The target is a polymerase beta nucleotidyltransferase domain-containing protein from Pseudomonadota, possibly shown as a single domain.

Target sequence: MSEQQPFGLTSDVITKLRAELGRTAHLQRAVVFGSRAKGNYRHGSDIDLALFGSELTDADLLDLEGRIDDLLLPYQVDLCLVDTLESADLLAHIERVGQPLYPAP

Starting minibinder: SRERRELEERLEKLSLRIFMRKVFFANFGGEEAIKRIKAFKARIENMSAEEAVRYLREHYGGLVPGFEEFLERMRRRRR

Predicted complex (target, then binder):
Amino acid sequence: MSEQQPFGLTSDVITKLRAELGRTAHLQRAVVFGSRAKGNYRHGSDIDLALFGSELTDADLLDLEGRIDDLLLPYQVDLCLVDTLESADLLAHIERVGQPLYPAP
Amino acid sequence: SRERRELEERLEKLSLRIFMRKVFFANFGGEEAIKRIKAFKARIENMSAEEAVRYLREHYGGLVPGFEEFLERMRRRRR
Repeated sequence: MSEQQPFGLTSDVITKLRAELGRTAHLQRAVVFGSRAKGNYRHGSDIDLALFGSELTDADLLDLEGRIDDLLLPYQVDLCLVDTLESADLLAHIERVGQPLYPAP
Repeated sequence: SRERRELEERLEKLSLRIFMRKVFFANFGGEEAIKRIKAFKARIENMSAEEAVRYLREHYGGLVPGFEEFLERMRRRRR
């Protein structure tokens, strides 16, 4: 087994997140960014996910957020649609530190 | 549009659920928090967003630090 858990999350949490992402129509891929991608997270840090898919809609995002909330995780999971981001700094951050979550590497 | 308003209503109720999940985990043990989260979700399922906010304020407003600040932030994002 790996000595290091991806993003500081258990395999159970990772598997649950991947399952919900895989049920999302039009989602091409999702990456973790922010502290969990950089490795400087704290206990309870948010899970920041950037979602890729030019056909993703606001309804798709809302459905996914609801399904993730139904997982009853003790973490906040923050989703952003990359195609709607206007911040050059945020896009550069995601490109620089983003690590794949879905599909499984 | 009517479709957009319906999405915003759903988003507001989901935002309340997500916020209260955080609150329940912060204030209770894991098993108890999950019970309260499930009960809260069931309670507001058939409410409008406005009804859900009123319910939350009535039953949790004095017990949840930052509740009014959260509501202000959530309402601002609707615009």

All structures and binding effects here are computed predictions, not experimental findings.

Step 1 applies p.Arg10Leu+p.Lys38Tyr to the starting binder, the first reference. In helix 1, Arg10 rests on target Leu62 and forms a salt bridge with Asp63; in helix 2, Lys38 lies against target Leu72. With this pair, the binder is predicted to rank far below the reference, which stays. No reliable bound arrangement emerges. Both substitutions remove a positive charge facing an acidic surface, a plausible cost, but their effects cannot be separated.

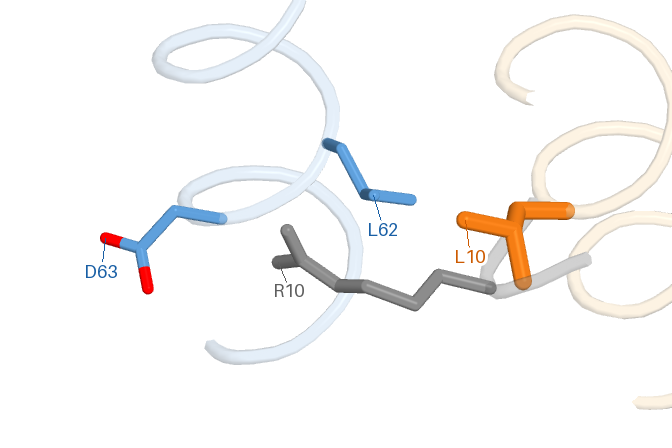
The p.Arg10Leu site with target Leu62 and Asp63, showing the old side chain in gray, the new one in orange and target residues in blue. Only one of the repeated predictions is pictured each time, with dashes for its possible hydrogen bonds; the text goes by what most predictions agree on, which may be fewer bonds.

Step 2 is p.Leu56Tyr, in helix 3, where the leucine has no consistent contact with the target. The interface is predicted to become much stronger, and this design becomes the reference. Tyr56 makes no consistent contact either. Elsewhere, binder Arg78 now meets target Leu61 and pairs with Glu65, while binder Leu14 leaves target Asp69 and binder Ile34 leaves target Leu72. The tyrosine may act indirectly, by altering how the binder's helices sit together.

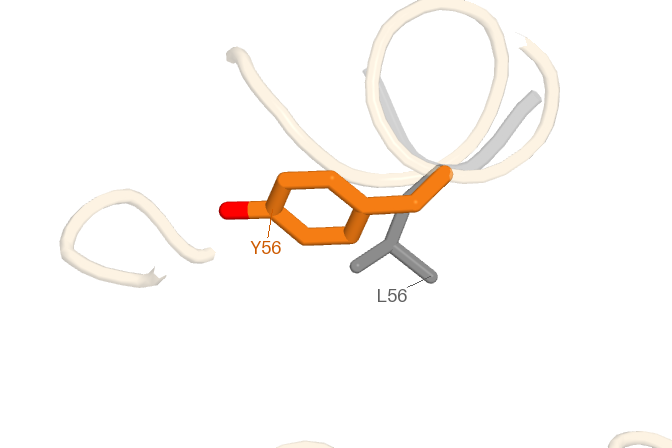
The p.Leu56Tyr site, with no target residue near enough to draw.

Step 3 combines p.Lys22Leu+p.Met74Arg. Lys22, in helix 1, lies against target Gln76 and hydrogen-bonds to it; Met74, in helix 4, only grazes target Glu65. The model suggests that the pair raises affinity, and both substitutions join p.Leu56Tyr in the reference. Leu22 gives up the hydrogen bond but covers target Tyr75 as well as Gln76, binder Arg74 forms a salt bridge with Glu65, and binder Leu14 returns to Asp69. The added nonpolar contact, the charge pairing or both could be responsible.

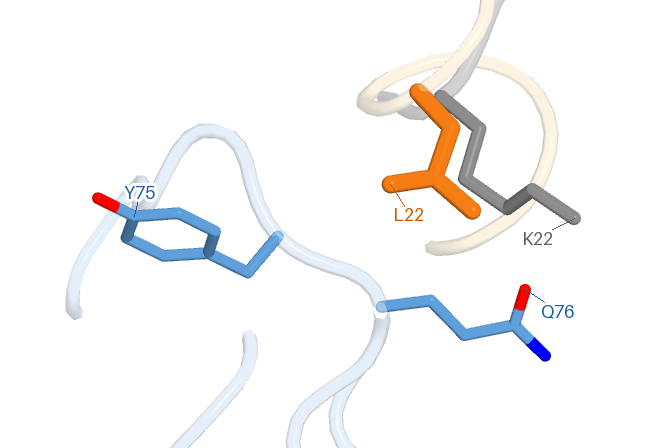
The p.Lys22Leu site with target Tyr75 and Gln76.

Step 4, p.Leu7Arg, replaces a helix 1 leucine that sits on target Ala59 and Leu62. The binder is expected to rank alongside the reference, so the substitution is dropped. Arg7 keeps Leu62 and trades Ala59 for contact and a salt bridge with target Asp58. Binder Arg78 also pairs with Asp58, while binder Leu14 loses Asp69. The new charge pairs may simply offset the lost packing.

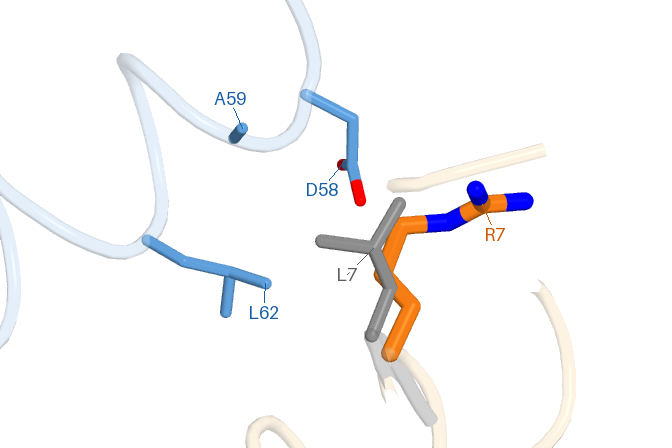
The p.Leu7Arg site with target Asp58, Ala59 and Leu62.

Step 5 is p.Arg17Met, at a helix 1 arginine that forms salt bridges with target Asp69 and Asp70. The modelled interface becomes neither stronger nor weaker, and the reference stands. Met17 merely brushes Asp69, and binder Ile34 regains target Leu72. The salt bridges seem dispensable, perhaps because binder Arg21 and Lys41 already supply positive charge to these aspartates.

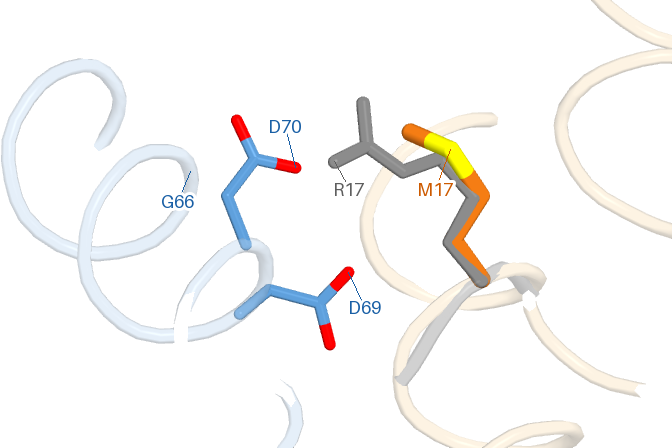
The p.Arg17Met site with target Gly66, Asp69 and Asp70.

Step 6 brings p.Ile18Val+p.Arg78Tyr. Ile18, in helix 1, touches target Asp69; Arg78, in helix 4, lies across target Leu61 and Leu62 and pairs with Glu65. The model suggests that affinity stays about where it was, and neither substitution is kept. Val18 still reaches Asp69. Tyr78 covers both leucines plus target Asp58 and hydrogen-bonds to Glu65, while binder Arg79 gains a backbone hydrogen bond with Asp58. Each replacement appears to preserve much of its predecessor's role.

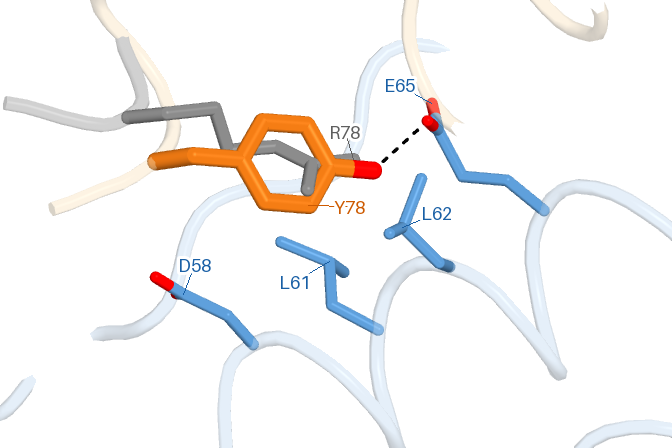
The p.Arg78Tyr site with target Asp58, Leu61, Leu62 and Glu65.

Step 7, p.Lys38Leu+p.Arg78Met, changes the lysine beside target Leu72 and the arginine spanning target Leu61, Leu62 and Glu65. With these substitutions, the binder's predicted rank falls far below the reference, and they are discarded. The model cannot place the binder with confidence. Arg78 was replaced without evident cost in step 6, whereas Lys38 also changed in step 1, so suspicion falls on position 38, although methionine at 78 is not cleared.

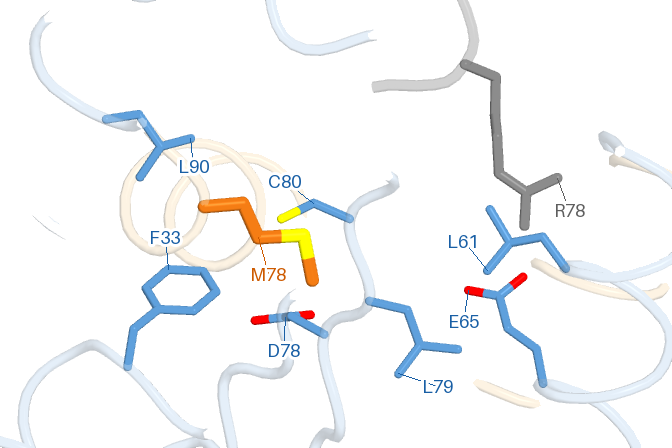
The p.Arg78Met site, with the variant laid onto the earlier design's pose, near target residues including Leu61, Glu65 and Asp78.

Step 8 is p.Lys41Tyr, at a helix 2 lysine paired with target Asp70. The interface is predicted to keep about the same strength, leaving the reference unchanged. Tyr41 hydrogen-bonds to target Asp69 and leans on both it and Leu72. Its ring and hydroxyl plausibly make up for the missing salt bridge.

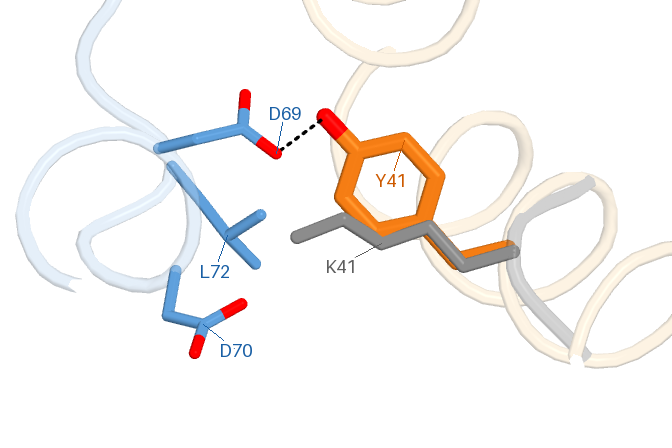
The p.Lys41Tyr site with target Asp69, Asp70 and Leu72.

Step 9 makes p.Arg21Tyr+p.Phe25Tyr, both in helix 1. Arg21 lies against target Asp69 and Leu72, forms a salt bridge with Asp69 and hydrogen-bonds to the backbone of Leu73 and Tyr75. Phe25 covers target Leu72, Leu73 and Pro74. The model suggests much lower affinity, and the reference stays. Tyr21 holds only Leu72, by packing and a backbone hydrogen bond, and Tyr25 only Pro74. Binder Leu22 loses target Tyr75, though binder Ile34 gains Leu72. Tyrosine probably cannot match arginine's ability to link an acid and a loop backbone at once, but the change at position 25 may share the cost.

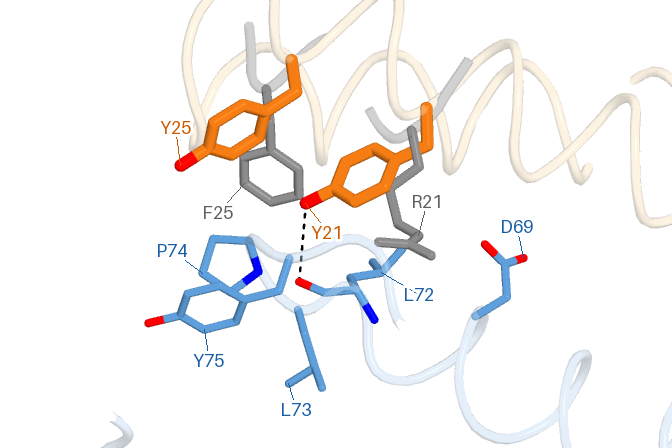
The p.Arg21Tyr+p.Phe25Tyr sites with target Asp69, Leu72, Leu73, Pro74 and Tyr75.

Step 10, p.Leu11Ile+p.Ile18Ala, alters helix 1 where Leu11 meets target Leu62 and Ile18 meets target Asp69. The binder is expected to rank below the reference, so the pair is set aside. Ile11 retains Leu62, but Ala18 scarcely reaches Asp69, and binder Leu7 slips off target Ala59. Alanine may be too small where valine sufficed, or isoleucine's different branching may disturb the fit near Leu62.

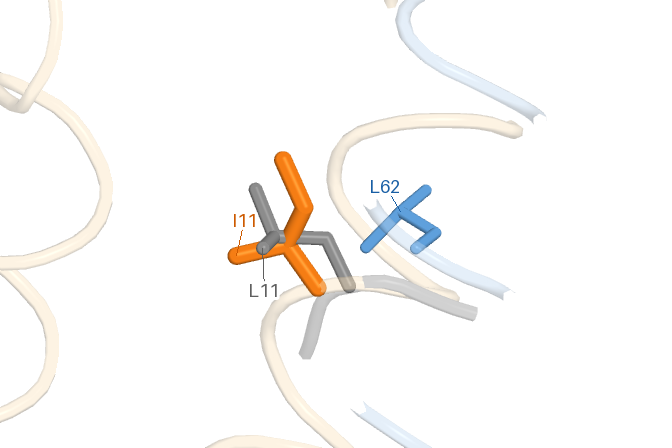
The p.Leu11Ile site with target Leu62.

Step 11 is p.Leu7Asn+p.Arg78Trp. Leu7 rests on target Ala59 and Leu62, and Arg78 on target Leu61 and Leu62, with its salt bridge to Glu65. Under this pair, the computed interface is about as strong as before, and the reference is retained. Asn7 keeps only Leu62. Trp78 spreads over target Asp58, Leu61 and Leu62 without bonding to Glu65, and binder Arg17 settles against target Asp69. As in step 6, a broad ring seems able to stand in for arginine at 78.

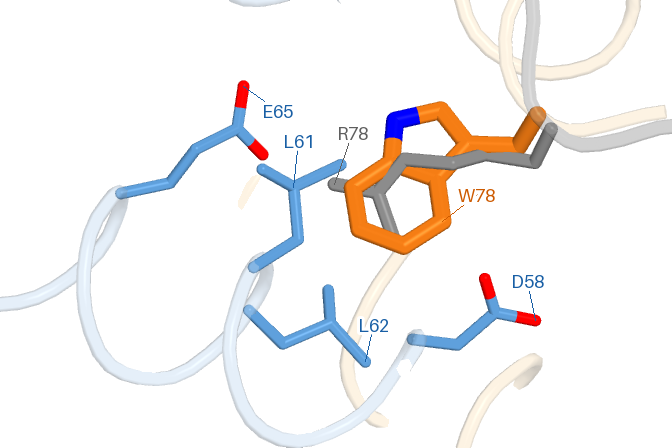
The p.Arg78Trp site with target Asp58, Leu61, Leu62 and Glu65.

Step 12, p.Arg17Asn, returns to the arginine paired with target Asp69 and Asp70. The model suggests that it leaves affinity essentially unchanged, and it is not carried forward. Asn17 makes only glancing contact with Asp69, and binder Leu22 loses target Tyr75. With both a nonpolar and a short polar replacement tolerated, this arginine's charge appears to contribute little.

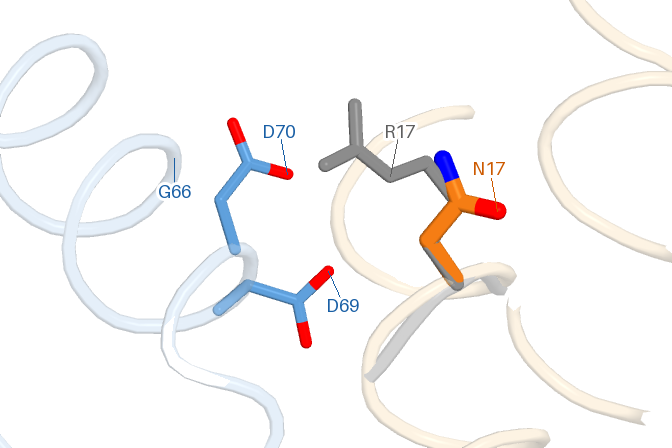
The p.Arg17Asn site with target Gly66, Asp69 and Asp70.

Step 13 joins p.Ile37Tyr+p.Arg74His. Ile37, in helix 2, just skims target Leu72, and Arg74 pairs with target Glu65. The binder is predicted to rank level with the reference, which remains. Tyr37 contacts target Asp69 and Leu72 and hydrogen-bonds to Asp69, while His74 holds Glu65 through a hydrogen bond. Binder Arg17 gains packing on Asp69 and binder Ile34 on Leu72, but binder Leu14 loses Asp69. Gains and losses may cancel, or both positions may simply be permissive.

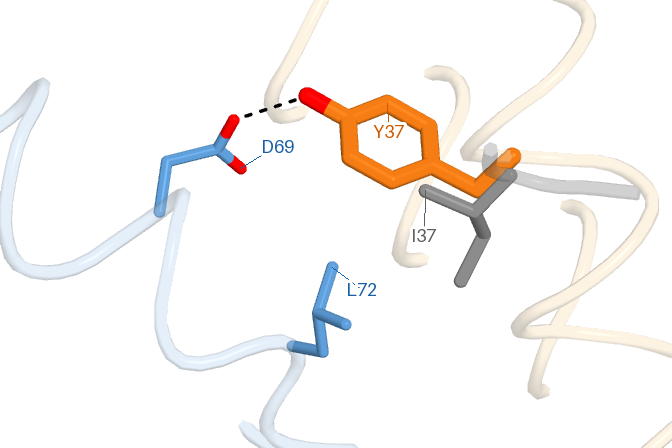
The p.Ile37Tyr site with target Asp69 and Leu72.

Step 14 is p.Lys38Phe alone, at the lysine lying against target Leu72. The interface is predicted to become much weaker, and the reference stays. No dependable binding pose is found. This isolates position 38 and suggests that it also contributed in steps 1 and 7. Its modest contact does not explain so large an effect. Since tyrosine, leucine and phenylalanine are all neutral and bulkier near the backbone, lysine's charge or slender flexibility may be what matters.

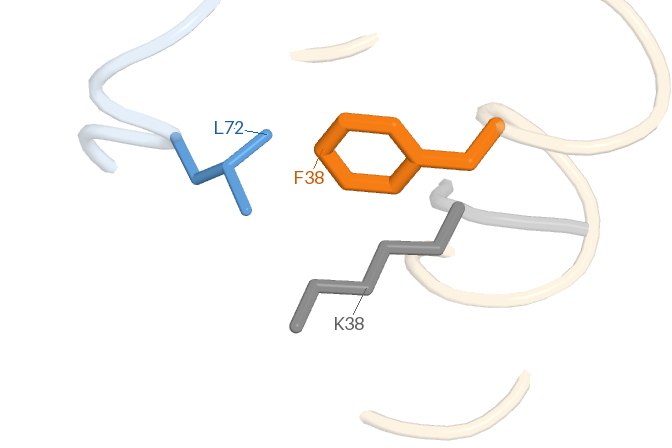
The p.Lys38Phe site beside target Leu72, with the variant laid onto the earlier design's pose.

Step 15, p.Phe25Gly+p.Lys38Phe, repeats that substitution beside target Leu72 and also removes the ring covering target Leu72, Leu73 and Pro74. The model suggests lower affinity than the reference, though the drop is smaller than in step 14, and the pair is not kept. Gly25 has no lasting contact, and Phe38 hardly meets Leu72. Binder Ile34 gains Leu72 and binder Phe70 reaches target Gln76, while binder Leu14 loses Asp69. Removing Phe25 may relieve crowding around Phe38, allowing a bound pose at the expense of packing on the loop.

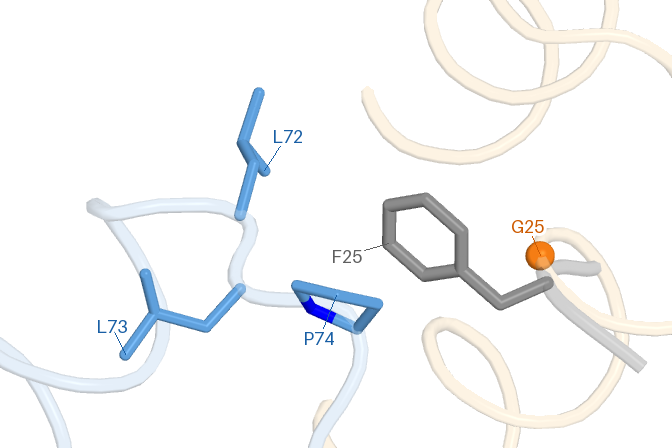
The p.Phe25Gly site with target Leu72, Leu73 and Pro74.

Step 16 is p.Arg77Lys, at a helix 4 arginine in faint contact with Asp78 on a target strand. The binder is expected to rank alongside the reference, which is unchanged. Lys77 forms a salt bridge with target Asp78. The exchange conserves charge, and a probably exposed ion pair may add little in competition with water.

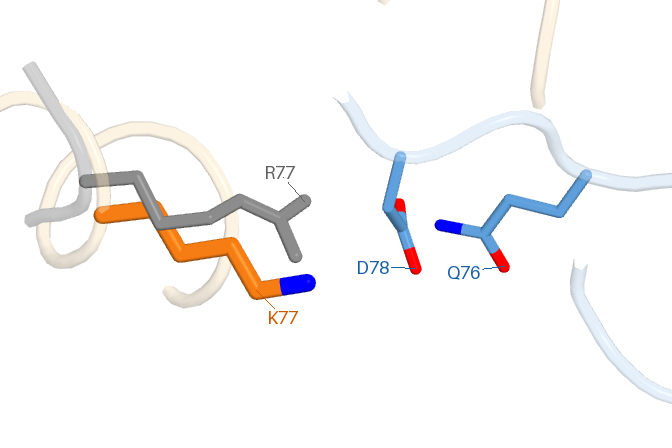
The p.Arg77Lys site with target Gln76 and Asp78.

The best design is the step 3 reference, p.Lys22Leu+p.Leu56Tyr+p.Met74Arg, which has a confidently modelled interface and is predicted to bind far better than the start.

Final sequence: SRERRELEERLEKLSLRIFMRLVFFANFGGEEAIKRIKAFKARIENMSAEEAVRYYREHYGGLVPGFEEFLERRRRRRR

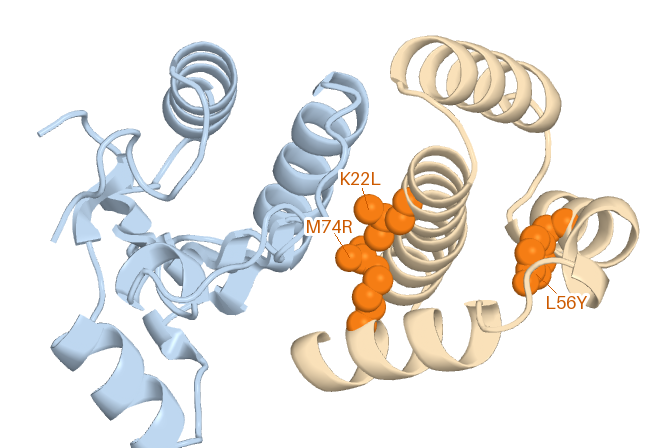
The final complex, with the target in pale blue, the binder in pale orange and side chains that differ from the start as orange spheres.

The predictions favor a binder that follows the target's acidic helical face from Ala59 to Asp70 and grips the loop from Leu72 to Gln76. Binder helix 1 carries most of that interface: leucines at 7, 11 and 14 and Arg10 lie along the helical face, Ile18 or valine meets target Asp69, and Arg21 links Asp69 to the loop backbone. Nonpolar Leu22 and Phe25 cover the loop. Support for these choices comes mainly from contacts and paired substitutions. The clearest individual preferences are for binder Lys38, beside target Leu72, and Tyr56, away from the interface.

In binder helix 4, the predictions accept arginine or histidine at 74 facing target Glu65, and arginine or a large aromatic at 78 over target Leu61 and Leu62. Binder positions 7, 17, 37, 41 and 77 tolerate the replacements tried, but their new salt bridges and hydrogen bonds bring no predicted gain. The predictions argue against aromatic or bulky nonpolar residues at 38, tyrosines at 21 and 25 together, and isoleucine at 11 combined with alanine at 18.